# Swap by swap: an antibody Fv against a bacterial glycosyl transferase

The target was a bacterial glycosyl transferase, possibly one domain of it: MKVKKYYRTQREVAAVINEIVDEYWVDNLTDEELEENIIMIYKNNQRKIIKNDDFTTILKQQCGKNRLTVVANIITN

The starting Fv, with heavy (HC) and light (LC) chains each numbered sequentially, was: VH: QVQLVQSGAEVKKPGASVKVSCKASGYTFTDYRMHWVRQAPGQGLEWMGLIRPDRGTTKYNEKFKGKATMTSDTSASTAYMELSSLRSDDTAVYYCAREYYLGGPKLDYWGQGTTVTVSS VL: DIVMTQSPSTLSASVGDRVTITCKASQSIGSMLAWYQQKPGKAPKLLISDATTLQSGVPSRFSGSGSGTEFTLTISSLQPDDFATYFCQQRLSNPYTFGQGTKLEIK

Folding the sequences together gives this model.
């Protein structure tokens, strides 16, 4: 799994978020690796992730509620 | 028939170590994570950590880092948990429980529990 | 750590009663919640996974509901076999914490 700082589209951001969270849930990532990767993606792709204080429609559709709950818990700490 | 059979009860003095075993049968051992959960007398359940037998990797509750060491022997289909520097508040029943690697987050089969008593 | 708080701590009920047990998470866990039943001297038994999914072999009188921070386990018509302690567990993130338990006693 290779994680970039910047992604061109919301769909690409959603795909990498899904991969990171899924790898965490199958115990391939540590808690620290999960947090670091999500924060890096969030900081460098904010407008693709958040619009009007909520996740974008594409992220809601592509990631699903449980993965976005993990993301929300990390970025609001 | 899925079974998880744990080692027998242990009585230890403070400062000692104990190693609890959990032998699996009736399924492919490496397809499932093994979790460890403790229950002090009259208390609730407390999640301690897990091991992936296929990789030997572990995930610990931070509370038990340095106290618990989780290992497995895939050739024997057996998971182990060692508790070090035992104290009286380590007195509990310790359970192993399996979770399907790809099937979602659920502890569907549990061992019978191993009582560890720490007294001076 | 995500703290799971169950209520009530003890519940007295009669055979045939409808009972509800609640579990509240200190932060959202989506639907990543399981319910377990434990009888004295026995290992816990999985009842419900993913908040609402009934485990194979569990009687249909058991049901689960909720998402986010509030979840309920309902027994529609209490049977003698149902007197036990019930635990919720979140499975979203490490540590995978349990609630403190709800003891269901015969009235």
């Amino acid at each position: 799994m290779k994680v970039k700082k910047y992604y061109r589209t919301q769909r690409e951001v959603a795909a990498v978020i899904n991969e990171i969270v899924d790898e965490y849930w199958v115990d391939n990532l540590t808690d620290e690796e999960l947090e670091e990767n999500i924060i890096m993606i969030y900081k460098n792709n904010q407008r693709k992730i958040i619009k009007n204080d909520d996740f974008t429609t594409i992220l809601k559709q592509q990631c699903g509620k449980n993965r976005l709950t993990v993301v929300a818990n990390i970025i609001t700490n | 028939q899925v079974q998880l059979v744990q080692s027998g009860a242990e009585v230890k003095k403070p400062g000692a170590s104990v190693k609890v075993s959990c032998k699996a049968s009736g399924y492919t051992f490496t397809d499932y994570r093994m979790h460890w959960v403790r229950q002090a007398p009259g208390q609730g359940l407390e999640w301690m950590g897990l091991i992936r037998p296929d990789r030997g990797t572990t995930k610990y509750n931070e509370k038990f880092k340095g106290k618990a060491t989780m290992t497995s022997d895939t050739s024997a289909s057996t998971a182990y948990m060692e508790l070090s520097s035992l104290r009286s508040d380590d007195t509990a029943v310790y359970y192993c429980a399996r979770e399907y690697y790809l099937g979602g987050p659920k502890l569907d089969y549990w061992g019978q529990g191993t009582t560890v008593t720490v007294s001076s | 750590d995500i703290v799971m708080t169950q209520s009530p701590s003890t519940l007295s009920a009669s055979v045939g009663d409808r009972v509800t047990i609640t579990c509240k998470a200190s932060q959202s866990i989506g639907s990543m919640l399981a319910w377990y039943q434990q009888k004295p001297g026995k290992a816990p038994k999985l009842l419900i996974s993913d908040a609402t999914t009934l485990q194979s072999g569990v009687p249909s009188r058991f049901s689960g509901s909720g998402s986010g921070t509030e979840f309920t386990l309902t027994i529609s018509s209490l049977q003698p076999d149902d007197f036990a302690t019930y635990f919720c567990q979140q499975r979203l993130s490490n540590p995978y914490t349990f609630g403190q338990g709800t003891k269901l006693e015969i009235k």

All structures and binding effects described here were predicted by computation, and none was measured experimentally.

## HC p.Lys59His

HC p.Lys59His seemed to hurt predicted binding badly relative to the starting design, which remained the baseline. In CDR-H2, HC Lys59 had rested against target Asp27, formed a salt bridge with it and hydrogen-bonded to the backbone of target Tyr24. The new design could not be placed reliably. Histidine, shorter and mostly neutral, probably could not supply the same reach or charge.

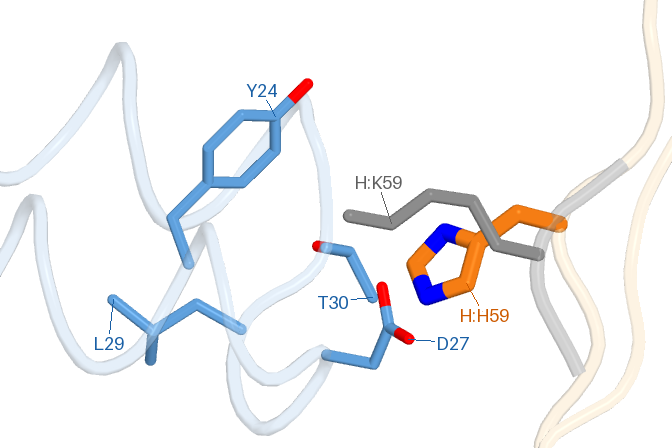
HC p.Lys59His, with the old side chain gray, the new one orange, and target Tyr24, Asp27, Leu29 and Thr30 blue. Dashes in these pictures mark polar contacts in a single prediction; the discussion ignores those that don't recur across predictions.

## LC p.Gln27Thr

Here is what LC p.Gln27Thr did: it lowered predicted affinity. LC Gln27, in CDR-L1, had only grazed target Asn73, and the threonine design had no dependable pose. So faint a contact did not explain the loss.

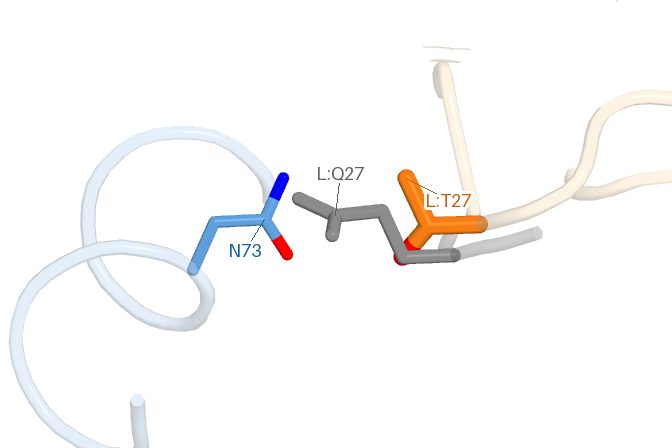
LC p.Gln27Thr beside target Asn73.

## LC p.Gly30Ser

The LC p.Gly30Ser swap appeared to weaken modelled binding greatly. LC Gly30, in CDR-L1, had brushed target Asn66 and Thr69; with serine, the binding geometry became uncertain. Glycine fits tight spaces and allows unusual backbone angles, and either property may have mattered here.

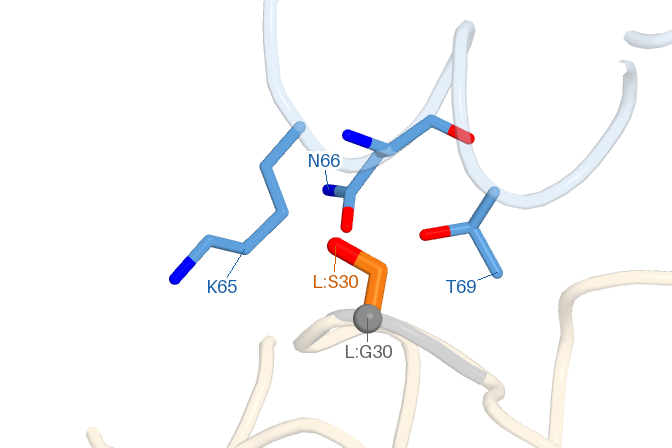
LC p.Gly30Ser laid onto the baseline pose, near target Lys65, Asn66 and Thr69.

## LC p.Leu92Phe

After LC p.Leu92Phe, the binder was expected to bind far more loosely. In CDR-L3, LC Leu92 had nestled against target Thr69 and Val70 while its backbone hydrogen-bonded to target Trp25. No trustworthy pose emerged for phenylalanine. Both residues are hydrophobic, so the patch probably depended on side-chain shape.

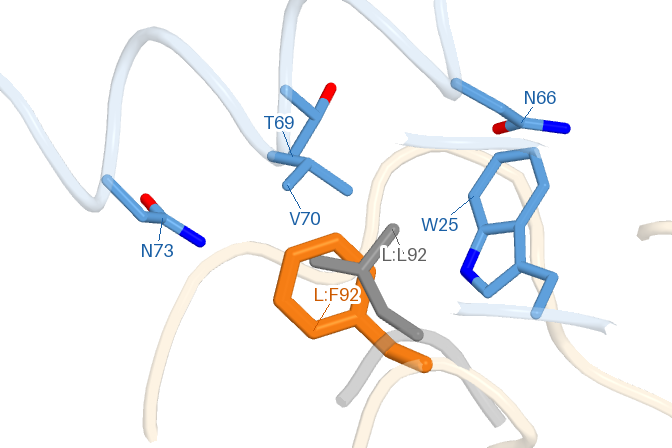
LC p.Leu92Phe among target Trp25, Thr69 and Val70.

## LC p.Gly30Arg

The verdict on LC p.Gly30Arg was a large predicted loss of binding. A long, charged side chain replaced the glycine that had skimmed target Asn66 and Thr69, and the complex was again poorly defined. Since even serine had fared badly, this position appeared to need glycine's compactness or flexibility.

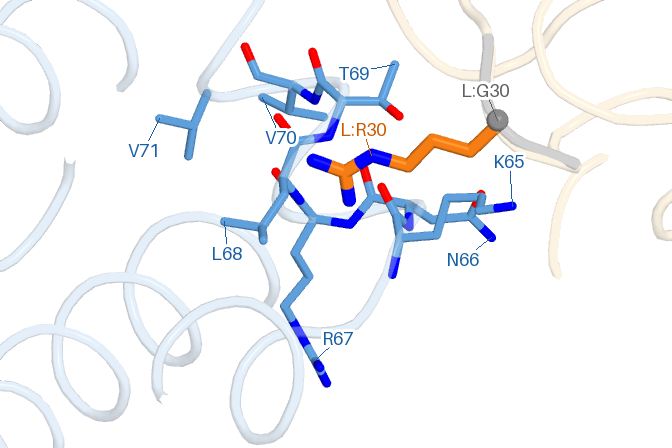
LC p.Gly30Arg laid onto the baseline pose, alongside target Lys65 through Val71.

## LC p.Asp50Gln

What LC p.Asp50Gln did was cut computed affinity sharply. LC Asp50, in CDR-L2, had made only glancing contact with target Asn66. Glutamine removed a negative charge and added length, but without a reliable structure for this design, the cause of the drop stayed unclear.

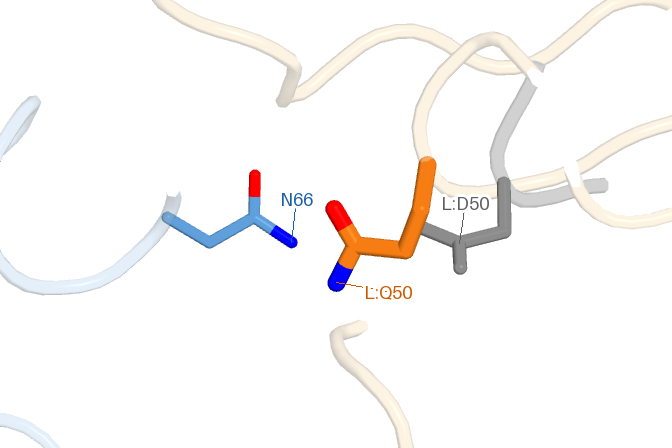
LC p.Asp50Gln near target Asn66.

## HC p.Arg52Tyr

The HC p.Arg52Tyr swap seemed very damaging to predicted binding. From CDR-H2, HC Arg52 had engaged three consecutive target residues, hydrogen-bonding to the Val26 backbone, lying against Asp27 and hydrogen-bonding to Asn28. The tyrosine design's placement was doubtful. A neutral ring with one hydroxyl was presumably a poor substitute for several hydrogen-bond donors and a positive charge beside this acidic loop.

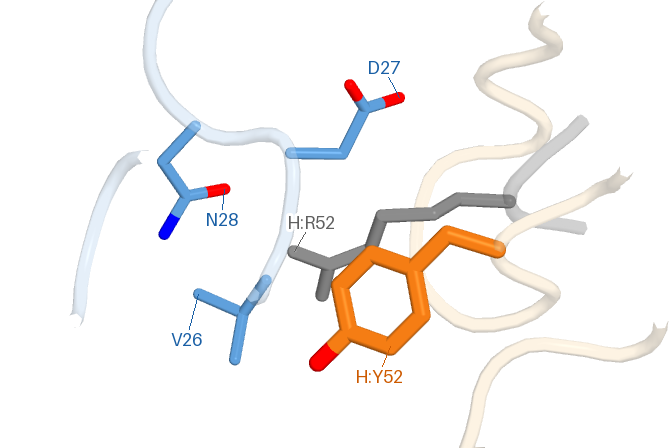
HC p.Arg52Tyr with target Val26, Asp27 and Asn28.

## HC p.Tyr101Phe

After HC p.Tyr101Phe, the binder was predicted to bind about as before, and the swap was not kept. HC Tyr101, in CDR-H3, had leaned on target Val26, which phenylalanine only just reached. Elsewhere, LC Ser67 gained a hydrogen bond to target Lys65. The tyrosine hydroxyl therefore looked dispensable.

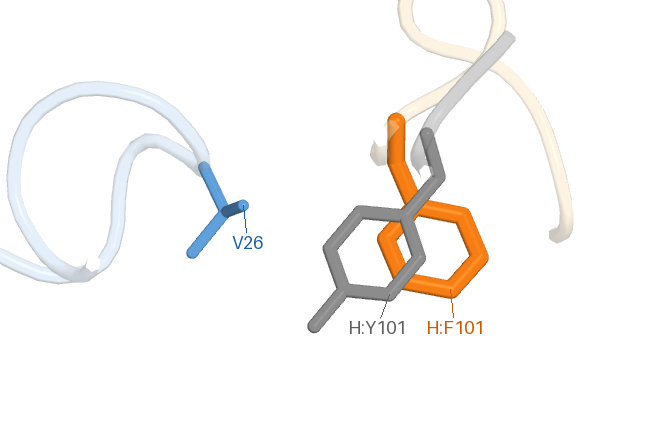
HC p.Tyr101Phe beside target Val26.

## HC p.Thr57His

HC p.Thr57His seemed not to matter for predicted binding, so the baseline stood. HC Thr57, in CDR-H2, had scarcely met target Asp27, whereas histidine hydrogen-bonded to that residue's backbone. A new hydrogen bond often just replaces one to water, which may explain the lack of benefit.

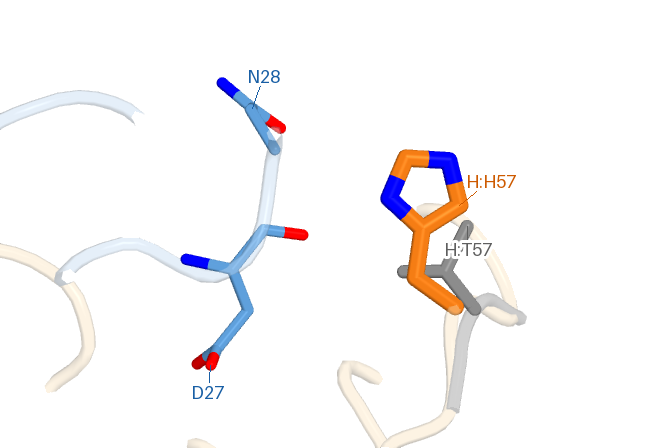
HC p.Thr57His near target Asp27 and Asn28.

## HC p.Tyr101Ile

The effect of HC p.Tyr101Ile was a steep fall in predicted affinity. Tyrosine had sat against target Val26, while the isoleucine design gave no credible arrangement. Because phenylalanine had been tolerated, the position probably needed an aromatic ring's reach or flat face, which a shorter, branched side chain lacks.

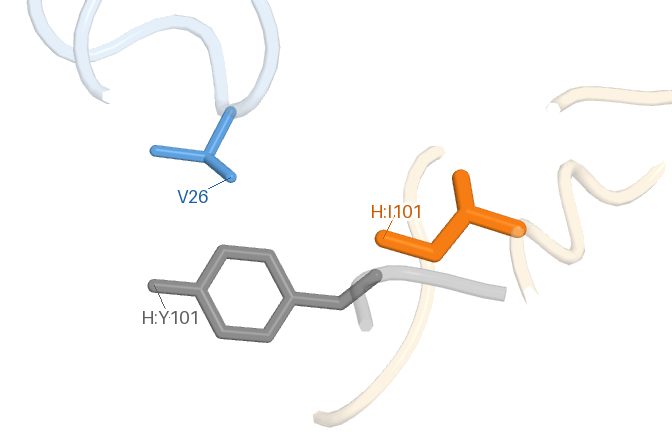
HC p.Tyr101Ile laid onto the baseline pose, next to target Val26.

## LC p.Asn94Arg

The LC p.Asn94Arg swap seemed to help predicted binding greatly, and this design became the baseline. In CDR-L3, LC Asn94 had touched and hydrogen-bonded to target Asp31, with its backbone bonded to target Tyr24. Arginine kept that backbone bond, packed against target Tyr24, hydrogen-bonded to the backbones of target Tyr24 and Leu29, and formed salt bridges with target Asp27 and Asp31.

Other contacts shifted too. LC Ser93 now lay against target Tyr24, while HC Lys59 lost its hydrogen bond to that residue's backbone and its salt bridge to target Asp27. One long, positive side chain spanning two carboxylates apparently outweighed those losses.

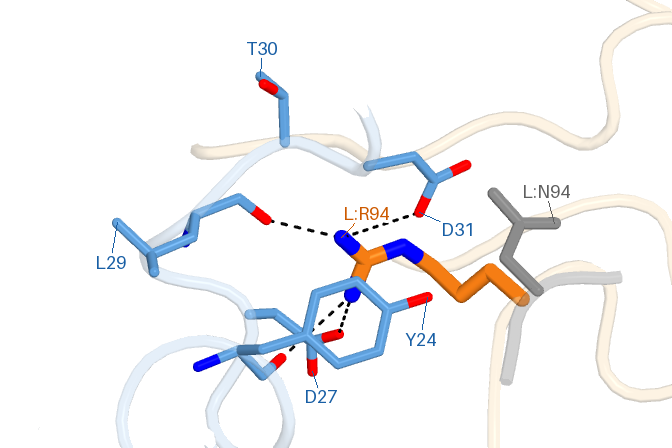
LC p.Asn94Arg among target Tyr24, Asp27, Leu29 and Asp31.

## HC p.Lys106Gly

After HC p.Lys106Gly, the binder was expected to bind tighter, and the swap joined LC Arg94 in the baseline. Neither residue at this CDR-H3 position made steady contact with the target, so contacts did not explain the gain. An indirect effect on loop shape was one possibility.

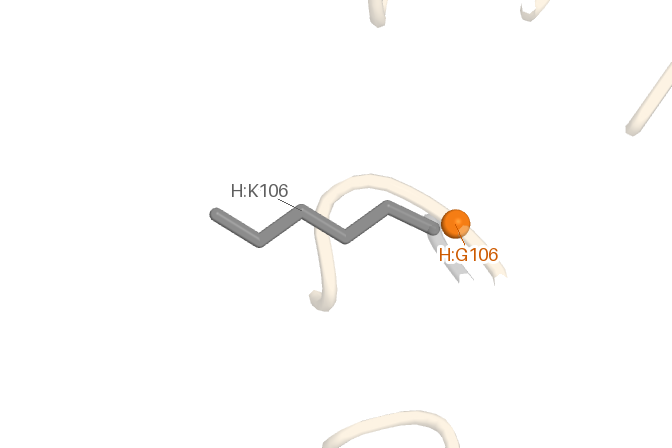
HC p.Lys106Gly, with no target residue close enough to be drawn.

## LC p.Arg94Ser

LC p.Arg94Ser seemed to hurt modelled binding relative to the updated baseline. Serine retained the backbone hydrogen bond to target Tyr24 and hydrogen-bonded to target Asp31, but gave up arginine's other contacts, including both salt bridges. HC Lys59 recovered its bridge to target Asp27, and LC Gln27 lost its packing against target Asn73. A short, neutral side chain apparently could not serve both acids.

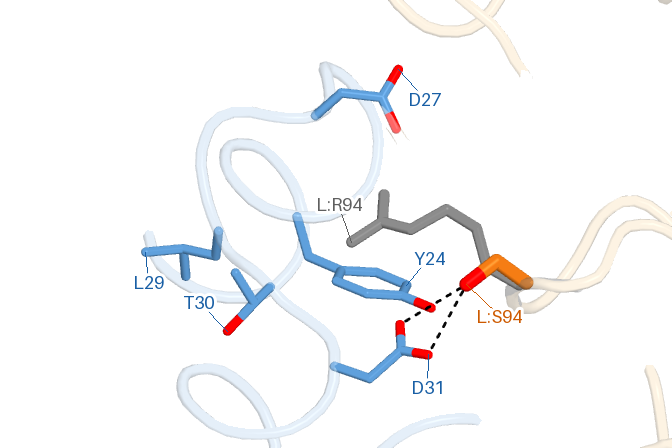
LC p.Arg94Ser with target Tyr24, Asp27, Leu29 and Asp31.

## LC p.Leu92Met

Here is what LC p.Leu92Met did: it lowered predicted affinity greatly. Methionine preserved leucine's contacts with target Trp25, Thr69 and Val70 and added packing against target Asn66, while LC Ser67 gained a hydrogen bond to target Lys65. These contacts did not account for the loss. Taken with the phenylalanine design, the result suggested a preference for leucine's compact, branched shape.

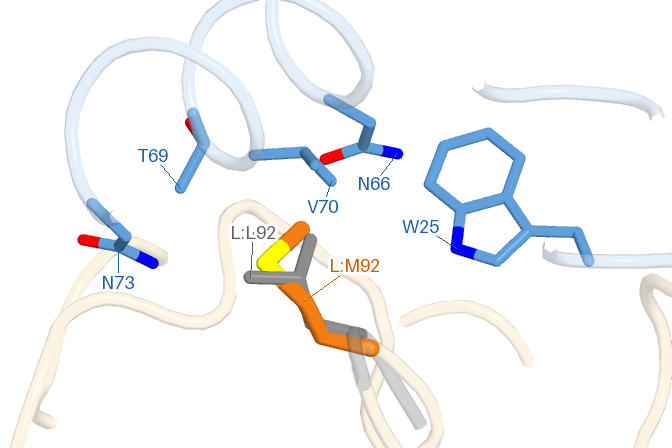
LC p.Leu92Met among target Trp25, Asn66, Thr69 and Val70.

## LC p.Arg94Val

The LC p.Arg94Val swap appeared to weaken computed binding severely. Of arginine's contacts, only the backbone hydrogen bond to target Tyr24 survived. HC Lys59 bridged to target Asp27 and hydrogen-bonded to the backbones of target Tyr24 and Leu29, but this did not compensate. Unlike serine, valine offered target Asp31 no polar partner, which may have deepened the loss.

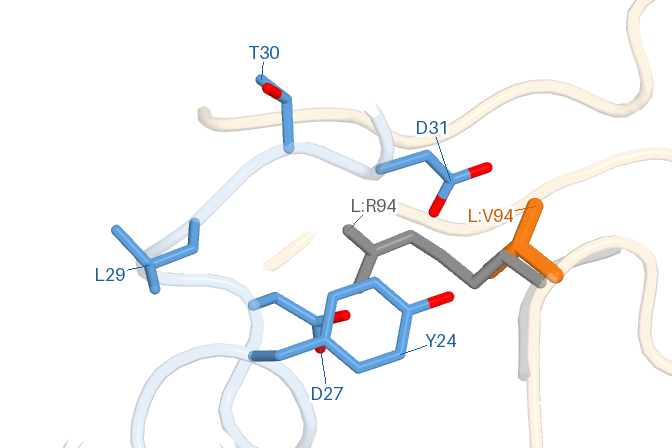
LC p.Arg94Val near target Tyr24, Asp27, Leu29 and Asp31.

## LC p.Ser31Tyr

After LC p.Ser31Tyr, the binder was predicted to hold much more loosely. LC Ser31, in CDR-L1, had hydrogen-bonded to target Asn66 through both backbone and side chain. Tyrosine kept only the backbone bond and rested against target Lys65, to which LC Ser67 gained a hydrogen bond. Serine's closely placed hydroxyl was probably worth more than these additions.

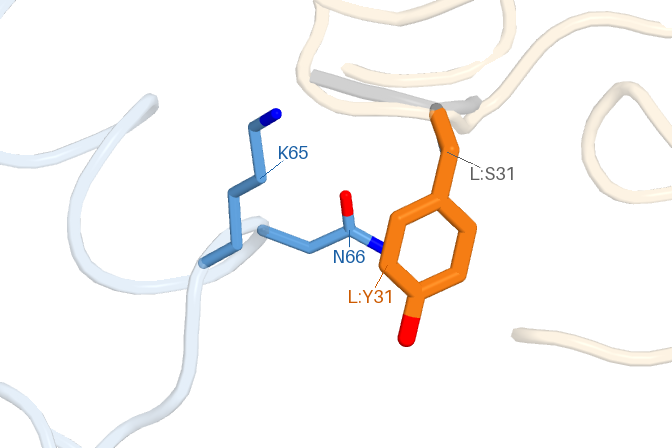
LC p.Ser31Tyr beside target Lys65 and Asn66.

## LC p.Met32Phe

The verdict on LC p.Met32Phe was much weaker predicted binding. LC Met32, in CDR-L1, had fitted against target Trp25 and Asn66, and the new design could not be positioned with confidence. A rigid ring may have been unable to follow a surface that flexible methionine could.

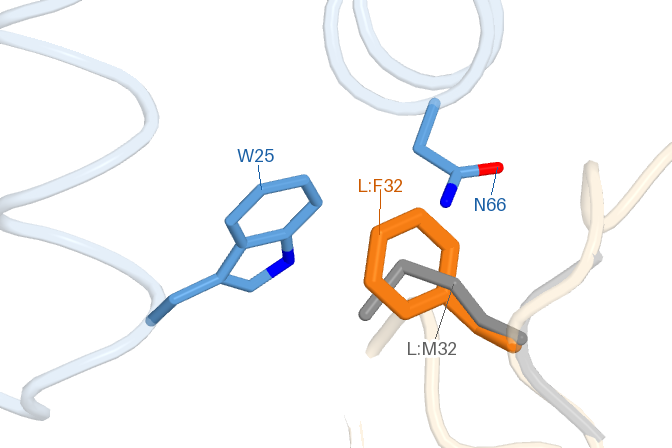
LC p.Met32Phe laid onto the baseline pose, with target Trp25 and Asn66.

## LC p.Ser93Leu

What LC p.Ser93Leu did was raise predicted affinity, and it entered the baseline. In CDR-L3, LC Ser93 had packed against target Tyr24 alone; leucine kept that contact and also reached target Val70. The larger hydrophobic side chain probably buried more nonpolar surface across these two helical residues.

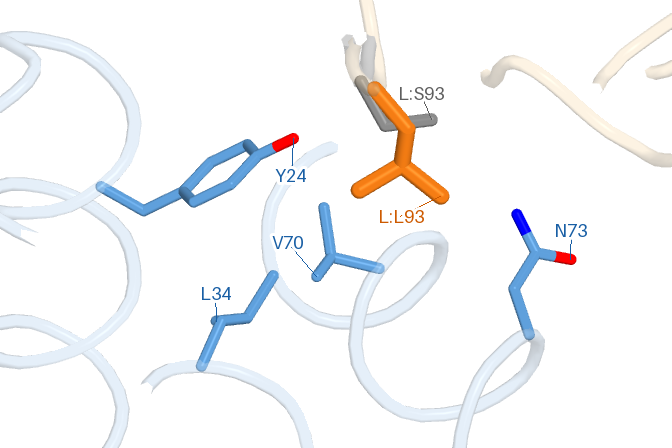
LC p.Ser93Leu among target Tyr24, Leu34, Val70 and Asn73.

## The design with LC p.Ser93Leu/p.Asn94Arg and HC p.Lys106Gly

The best design overall carried these three swaps and was predicted to bind far better than the start.

Its sequence was: VH: QVQLVQSGAEVKKPGASVKVSCKASGYTFTDYRMHWVRQAPGQGLEWMGLIRPDRGTTKYNEKFKGKATMTSDTSASTAYMELSSLRSDDTAVYYCAREYYLGGPGLDYWGQGTTVTVSS VL: DIVMTQSPSTLSASVGDRVTITCKASQSIGSMLAWYQQKPGKAPKLLISDATTLQSGVPSRFSGSGSGTEFTLTISSLQPDDFATYFCQQRLLRPYTFGQGTKLEIK

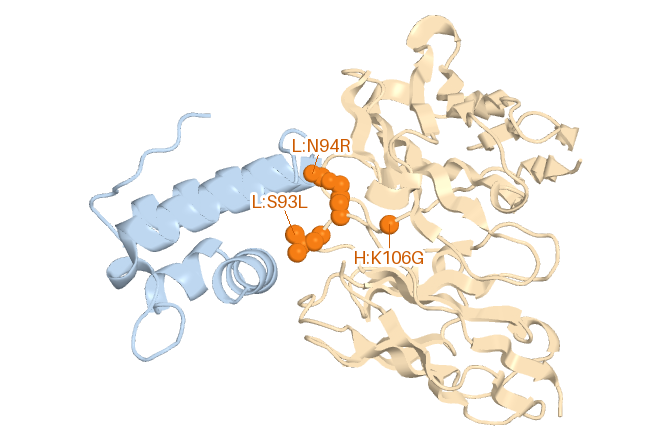
The whole final complex, with the target pale blue, the binder pale orange and the side chains that differ from the start as orange spheres.

## What this target wanted from a binder

The predictions favored long, positive hydrogen-bond donors around the target stretch from Tyr24 to Asp31. LC Arg94 bridged target Asp27 and Asp31, HC Arg33 also paired with target Asp27, and HC Arg52 and HC Arg55 hydrogen-bonded to target Asn28. HC Leu50 and HC Lys59 packed around target Asp27.

They also favored hydrophobic side chains of particular shapes: LC Leu92 against target Thr69 and Val70, LC Leu93 across target Tyr24 and Val70, LC Met32 against target Trp25, and an aromatic ring at HC position 101. Near target Asn66, small residues did best, namely LC Gly30 and the hydrogen-bonding LC Ser31. Glycine was preferred to lysine at HC position 106, despite making no steady contact.

The predictions argued against replacing the positive residues at HC 52, HC 59 or LC 94, enlarging LC Gly30 or LC Ser31, and treating hydrophobic residues as interchangeable. Even light contacts, such as those of LC Gln27 and LC Asp50, did not mark a position as free to change, and extra contacts did not guarantee tighter predicted binding.